Interviewer: A phenylalanine stands out among the charged side chains of this largely helical site on bacterial elongation factor Ts. The binder is a nanobody, and both chains are numbered sequentially, without antibody numbering.

The target reads: MARTDEFKTLVNNIAMQIAAMSPRYVRREDIPESVIAHEREVFRAQALEEGKPEAVVDRIVEGRIEKFYQEACLLEQAFIRDEERTVDDIIKDAITRTGENMLVRRFARFQLGESLEA

The starting binder reads: EVQLVESGGGVVQPGGSLRLSCAASGSISSFNIMAWYRQAPGKQRELVALILSDGGTYSADSVKGRFTISRVNAKDTVYLQMNSLRPEDTALYYCYMELLSRGVVSDYWGQGTLVTVSS

Folding the sequences together gives this model.
Amino acid sequence: MARTDEFKTLVNNIAMQIAAMSPRYVRREDIPESVIAHEREVFRAQALEEGKPEAVVDRIVEGRIEKFYQEACLLEQAFIRDEERTVDDIIKDAITRTGENMLVRRFARFQLGESLEA
Amino acid sequence: EVQLVESGGGVVQPGGSLRLSCAASGSISSFNIMAWYRQAPGKQRELVALILSDGGTYSADSVKGRFTISRVNAKDTVYLQMNSLRPEDTALYYCYMELLSRGVVSDYWGQGTLVTVSS
């Protein structure tokens, strides 16, 4: 199998992932601190309204924040064609097989930017 | 929609053990909280134990050291191991799972399984 065909398959898979799963960021470090602080406040208020014991509210909020990362961040999303692996796993595997590290990561950022403008 | 079915309840003597099972009709790996609640006659429903998606657990003070929550993702099943049972543990036990999707919390509840501890 040609390395060019593997790269084209990866590019198509990432584009489909972004269209289907609507990530807002590439990785969690890209999320502004104010966004995380707001999400944390919302999740905490919700847990208290649900009657969750105060002793576990902070632990519940941390779990909800992790889920937020997994939904909002492309690299942390479960890959739609293989939900046992993340998109990051797929990209790392493709980089190992092709040696095309910088192009793949720049493509993921570019593709995400186009999806958000739509 | 995911359905939760509890089993394993029954009548047991004080000091005995029971293991409750909660089988989900879909994958439990997508839920961020899985838990057991109980409701004794005339009392409010209370949290007994929970397990987070990262494997972290919590148990209420009244059952700490006696009850252990666990899960097996491959079987889509959550368990509550109840040891050293006491009459005050008599209650209807409910399986609970929480899905967070796009900022919306959805709650899933089972029908409950009765545990009676009698001397």

How do they meet?

Designer: Every structure and effect here comes from prediction and may not reflect real binding. The binder's Leu100, in CDR3, lies against that phenylalanine, the target's Phe43, while its Glu98 forms salt bridges with the target's Lys52 and Arg64. CDR2 covers the target's Val56, Arg59 and Ile60. Each trial is compared with the parent sequence, the best design up to that point.

Interviewer: How does p.Asp107His, in CDR3, alter the interaction?

Designer: The predicted interaction is essentially unaltered. Asp107 has no lasting contact, and histidine reaches the target's Glu50 without evident benefit. The parent sequence stays.

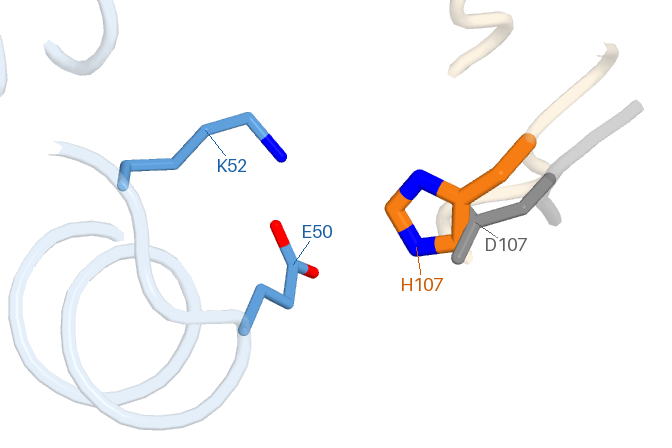
The p.Asp107His mutation near Glu50 and Lys52, with the old side chain gray, the new one orange and target residues blue. Dashes in these pictures mark polar contacts in a single prediction; the discussion ignores those that don't recur across predictions.

Interviewer: Do p.Asn32Glu, p.Tyr58Phe and p.Val105Asp, one in each CDR, make the binder stickier?

Designer: No, less sticky in the prediction. Originally Tyr58 rests on the target's Val56, Asn32 grazes its Arg64, and Val105 grazes its Gln46, Glu50 and Arg64. The variant has no reliable placement, so no single mutation can be blamed.

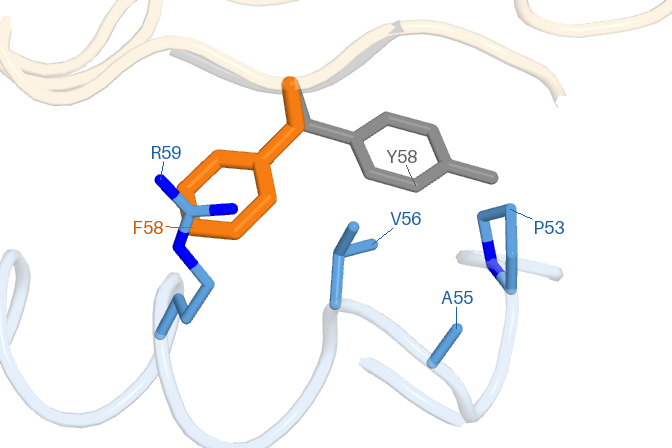
The p.Tyr58Phe mutation, overlaid on the parent's pose, near target Pro53, Ala55, Val56 and Arg59.

Interviewer: Does p.Asn32Arg, in CDR1, tend to improve or spoil binding?

Designer: It tends to spoil predicted binding, and the pose becomes uncertain. Asn32 only brushes the target's Arg64, and another positive charge there may be repelled.

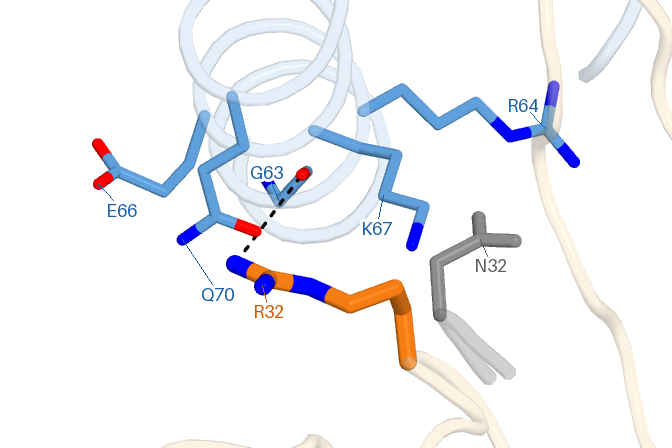
The p.Asn32Arg mutation near target Gly63, Arg64, Glu66 and Lys67.

Interviewer: What do p.Leu50Phe in CDR2 and p.Tyr96Asn in CDR3 do to the interaction?

Designer: They leave it about the same in the model. Phenylalanine covers the target's Val56 and Ile60, as leucine does. Asn96 loses the tyrosine's hydrogen bond to the target's Lys52, but the binder's Tyr37 supplies one, perhaps compensating. Neither mutation is kept.

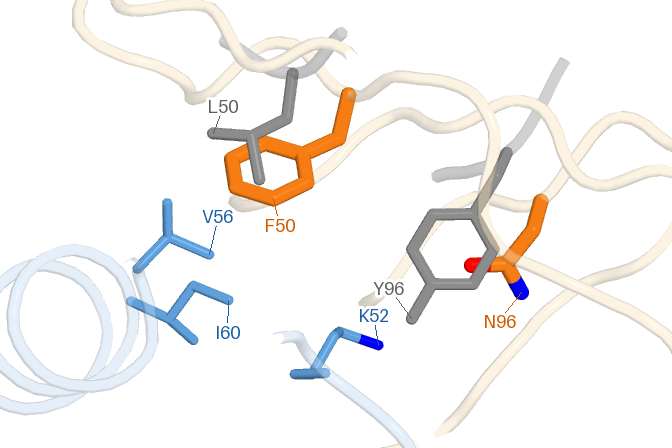
The p.Leu50Phe and p.Tyr96Asn mutations with target Lys52, Val56 and Ile60.

Interviewer: Is the binder stickier with p.Glu98Asp, in CDR3?

Designer: Yes, it is predicted to be stickier, and this becomes the parent sequence. Both acids pair with the target's Lys52 and Arg64, and both sit near its like-charged Glu50. The shorter side chain may let the binder settle differently: its Asp54 gains a salt bridge to the target's Arg59, replacing a backbone hydrogen bond from Thr57, and its Tyr58 reaches the target's Pro53.

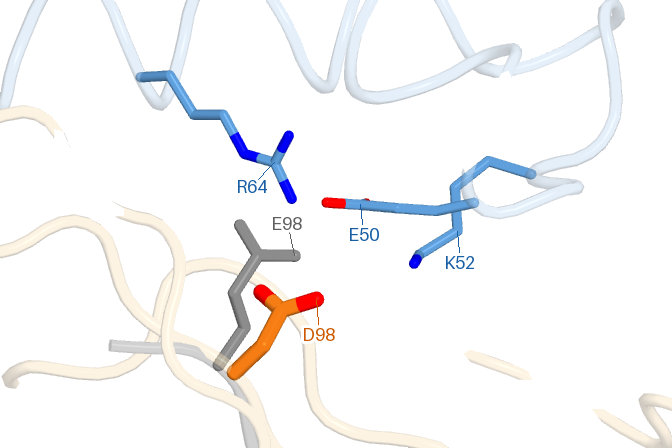
The p.Glu98Asp mutation among target Glu50, Lys52 and Arg64.

Interviewer: Do p.Ile33Trp in CDR1, with p.Asp54Gln and p.Gly56Asp in CDR2, help or harm?

Designer: They badly harm predicted binding, leaving no trustworthy pose. In the parent, Ile33 fits against the target's Lys52 and Ile60, while Asp54 pairs with its Arg59 and Gly56 skims it. Tryptophan may be too bulky and glutamine lacks the charge, but the effects cannot be separated.

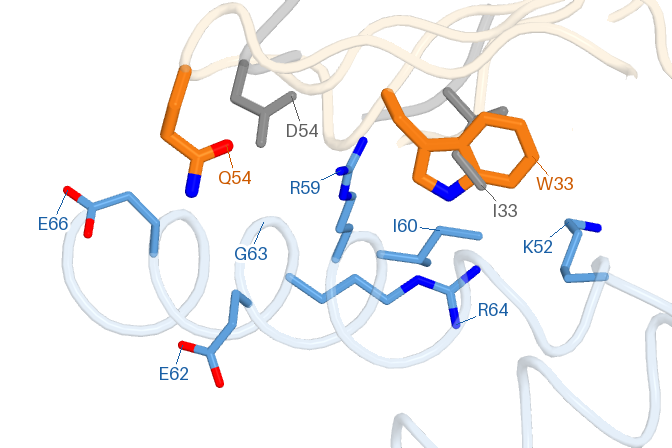
The p.Ile33Trp and p.Asp54Gln mutations near target Lys52, Arg59, Ile60 and Arg64.

Interviewer: How does p.Leu100Phe together with p.Asp107His alter the interaction?

Designer: The modelled interaction is enhanced, and both are carried forward. Like leucine, Phe100 contacts the target's Phe43, Arg64 and Lys67, and its ring may suit an aromatic neighbour and long basic side chains. His107 again meets the target's Glu50. The binder's Ser101 gains a hydrogen bond to the target's Glu71, and its Tyr58 reaches the target's Ala55. Histidine alone made little difference earlier, which points to phenylalanine, though that parent was different.

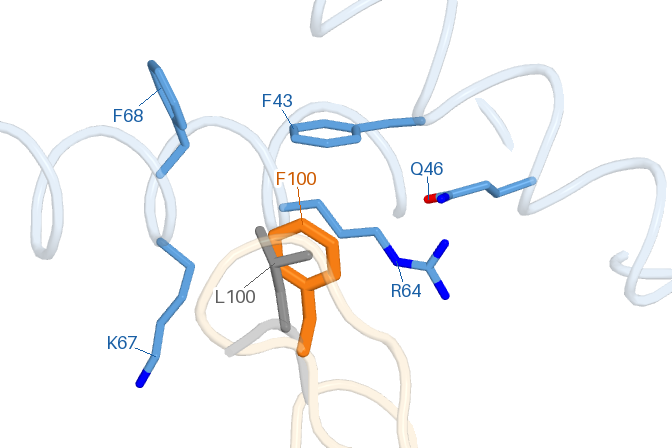
The p.Leu100Phe mutation beside target Phe43, Arg64 and Lys67.

Interviewer: Does p.Ser101Asp, in CDR3, make it stickier?

Designer: No, it is expected to be less sticky. Serine's hydrogen bond to the target's Glu71 gives way to two neighbouring negative charges. Their repulsion probably outweighs a new backbone hydrogen bond from the binder's Gly103 to the target's Gln46.

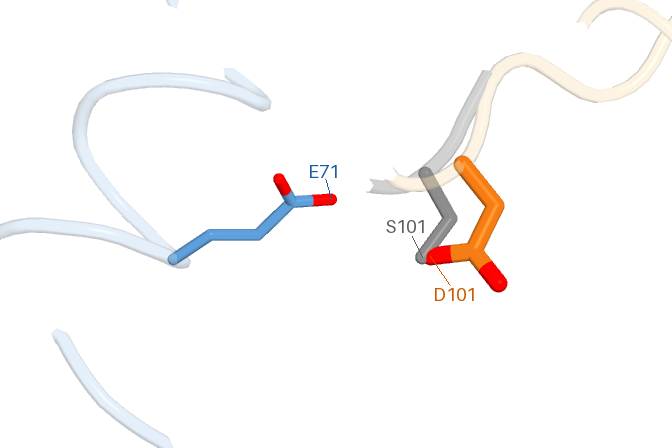
The p.Ser101Asp mutation beside target Glu71.

Interviewer: Does p.Asp54Phe improve or spoil binding?

Designer: It seems to do neither in the prediction, so Asp54 stays. The salt bridge to the target's Arg59 goes, but the ring settles against its Gly63 and Glu66, apparently an even trade.

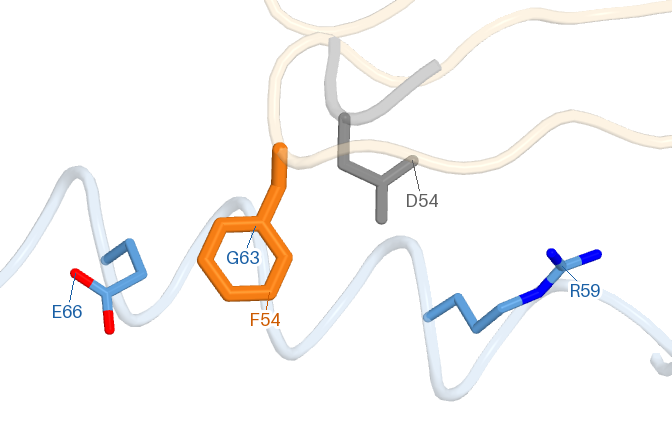
The p.Asp54Phe mutation with target Arg59, Gly63 and Glu66.

Interviewer: What happens to the interaction with p.Tyr58Trp and p.Val105Trp?

Designer: It is greatly diminished in the model. Trp58 keeps the target's Pro53 and Val56 but loses Ala55. Trp105 moves onto the target's Phe43, Arg64 and Lys67, the partners of the binder's Phe100, which loses Arg64. The binder's Tyr96 and Asp98 both lose their bonds to the target's Lys52. Despite new contacts from the binder's Asn32, the added bulk appears to disturb the fit.

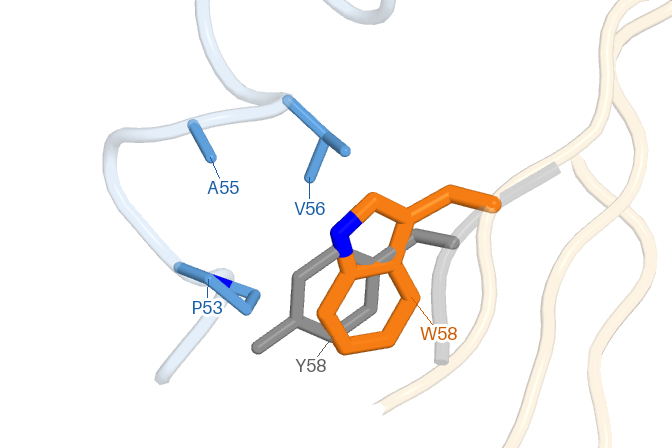
The p.Tyr58Trp mutation over target Pro53, Ala55 and Val56.

Interviewer: Is it stickier with p.Tyr58Ser and, in CDR3, p.Gly103Ser?

Designer: No, less sticky by prediction. Tyrosine covers the target's Pro53, Ala55 and Val56, whereas serine hardly reaches that nonpolar patch. Position 103 only skims the target either way. The lost ring is the likelier cause, though it is not isolated.

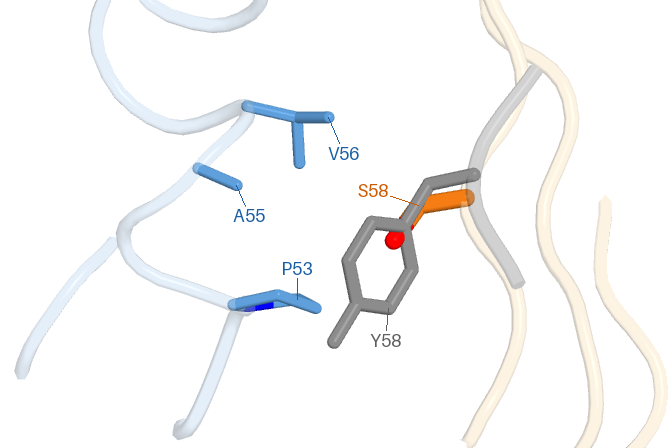
The p.Tyr58Ser mutation over target Pro53, Ala55 and Val56.

Interviewer: Do p.Gly56Asn, p.Phe100Lys and p.Arg102Asn tend to improve or spoil things?

Designer: They spoil predicted binding severely, and no convincing pose emerges. Lysine would put a positive charge where Phe100 meets the target's Arg64 and Lys67. That is plausibly harmful, but Gly56, beside the target's Arg59, and Arg102, whose backbone bonds to its Glu71, change too.

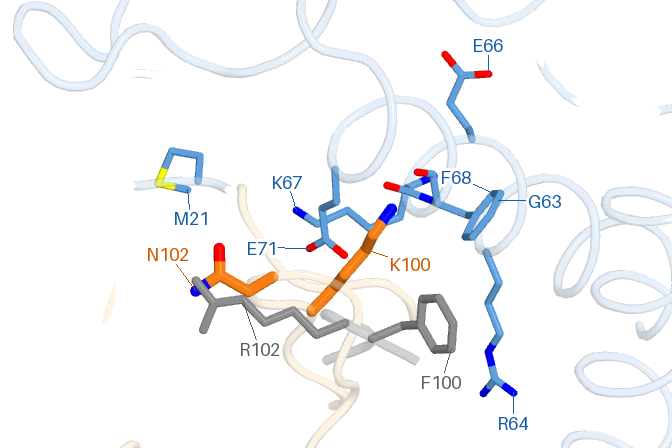
The p.Phe100Lys and p.Arg102Asn mutations, overlaid on the parent's pose, near target Met21, Arg64, Lys67 and Glu71.

Interviewer: How does p.Phe100Ser alter the interaction?

Designer: The computed interaction is enhanced, giving a new parent sequence. Serine keeps the target's Phe43 and Arg64 but gives up Lys67. The binder's Asn32 and Val105 close in on Arg64, and its Arg102 hydrogen-bonds to the backbone of the target's Met21. A smaller residue may give its neighbours room, so the ring is not essential.

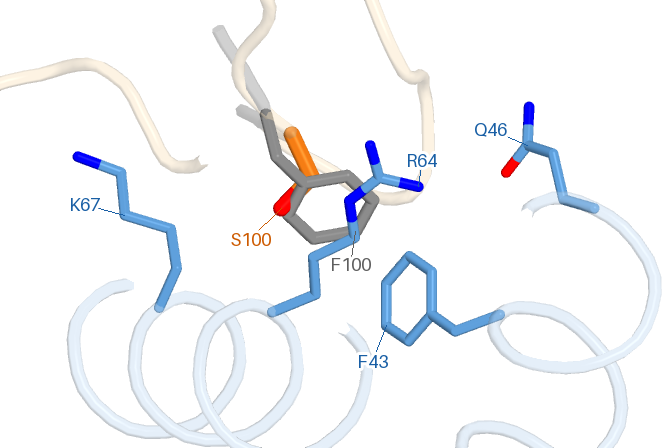
The p.Phe100Ser mutation beside target Phe43, Gln46, Arg64 and Lys67.

Interviewer: Does p.Gly56Pro make the binder stickier?

Designer: No, far less sticky in the model. Proline presses on the target's Arg59, which glycine only skims, but the binder's Asn32 and Ile33 lose the target's Arg64 and Lys52, respectively. CDR2 may need glycine's backbone freedom here.

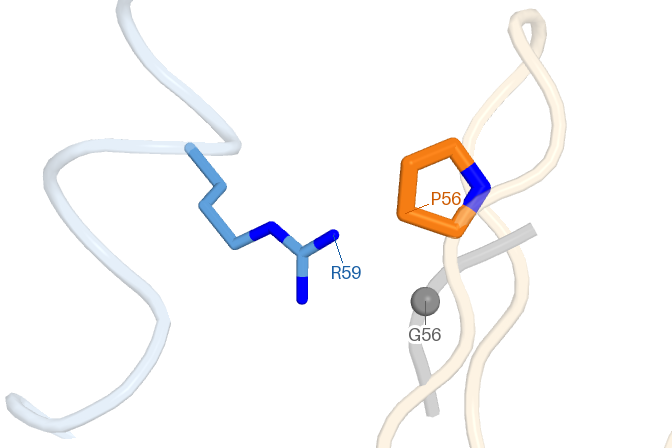
The p.Gly56Pro mutation beside target Arg59.

Interviewer: Do p.Ile33Thr and p.Arg102Ile help or hurt?

Designer: They hurt predicted binding. The smaller, more polar threonine scarcely reaches the target's Lys52 and Ile60. Ile102 keeps the backbone bond to the target's Glu71 and lies against its Phe68, Glu71 and Ala72, but loses arginine's hydrogen bond to Met21. Either loss could matter.

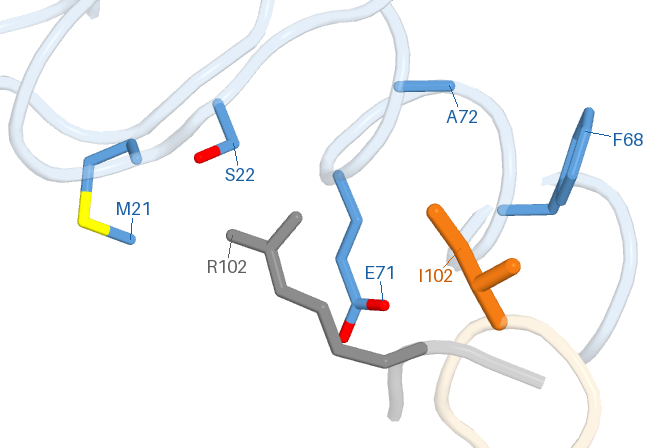
The p.Arg102Ile mutation near target Met21, Phe68, Glu71 and Ala72.

Interviewer: How do p.Asn32Gln, p.Asp54Glu and p.Ser101Arg change the interaction?

Designer: They leave it much the same in the prediction, and none is kept. Gln32 adds hydrogen bonds to the target's Arg64 and Gly63 backbone. Glu54 loses the salt bridge to the target's Arg59, and Arg101 loses the hydrogen bond to its Glu71. Gains and losses may cancel.

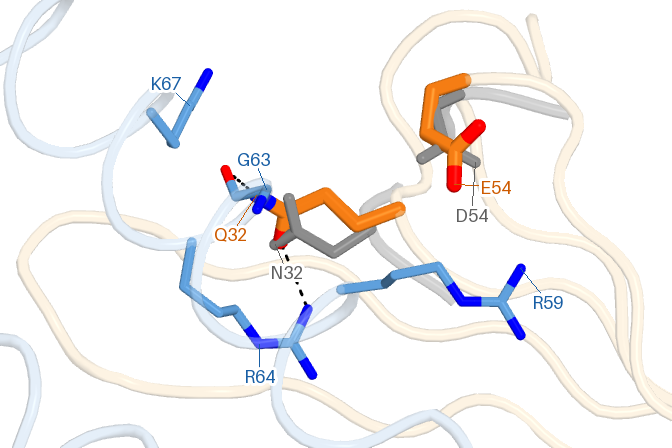
The p.Asn32Gln and p.Asp54Glu mutations near target Arg59, Gly63, Arg64 and Lys67.

Interviewer: Is it stickier with p.Ile33Val, p.Leu52Tyr in CDR2, and p.Ser100Phe?

Designer: Yes, stickier by prediction, and all three are kept. Val33 holds the target's Ile60 but releases its Lys52, against which the binder's Tyr96 now rests. Tyr52 adds the target's Val56 to leucine's contacts with Arg59 and Ile60. Phe100 regains the target's Lys67, while the binder's Asn32 and Val105 leave Arg64. Since serine outdid phenylalanine earlier, the gain may come from the other mutations or from the combination.

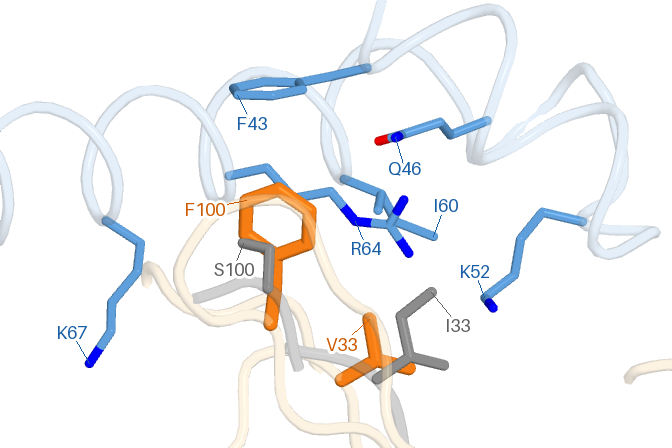
The p.Ser100Phe and p.Ile33Val mutations with target Phe43, Lys52, Ile60, Arg64 and Lys67.

Interviewer: Which design is best overall?

Designer: That one, with a confidently modelled interface and far better predicted binding than the start. It carries p.Ile33Val, p.Leu52Tyr, p.Glu98Asp, p.Leu100Phe and p.Asp107His.

Its sequence reads: EVQLVESGGGVVQPGGSLRLSCAASGSISSFNVMAWYRQAPGKQRELVALIYSDGGTYSADSVKGRFTISRVNAKDTVYLQMNSLRPEDTALYYCYMDLFSRGVVSHYWGQGTLVTVSS

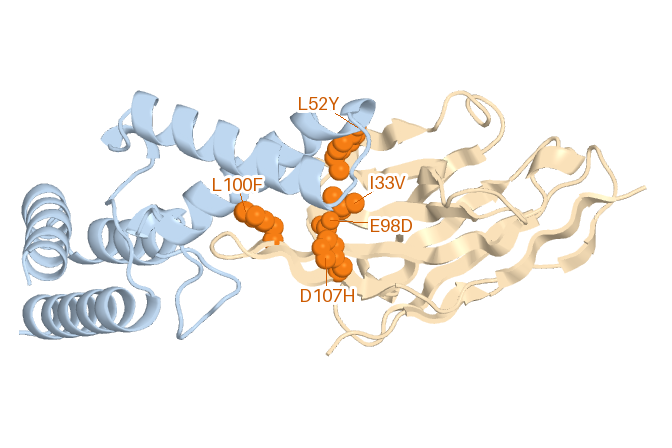
The final complex, with the target pale blue, the binder pale orange and side chains that differ from the start as orange spheres.

Interviewer: What does this target want from a binder?

Designer: The predictions favor nonpolar cover for the target's Ala55, Val56 and Ile60, from the binder's Val33, Leu50, Tyr52 and Tyr58. They favor a short acid at binder position 98 and a hydrogen-bonding partner such as Tyr96 for the target's Lys52. Against the target's Phe43, position 100 takes an uncharged residue, small or aromatic depending on its neighbours. The binder's Ser101 and Arg102 hold the target's Glu71 and Met21, while position 54 accepts either aspartate or phenylalanine.

The predictions discourage arginine at binder position 32, an acid at 101 and proline in place of Gly56. Less certainly, because they come in combinations, they also discourage lysine at 100, serine at 58, threonine at 33, and tryptophan at 33, 58 or 105.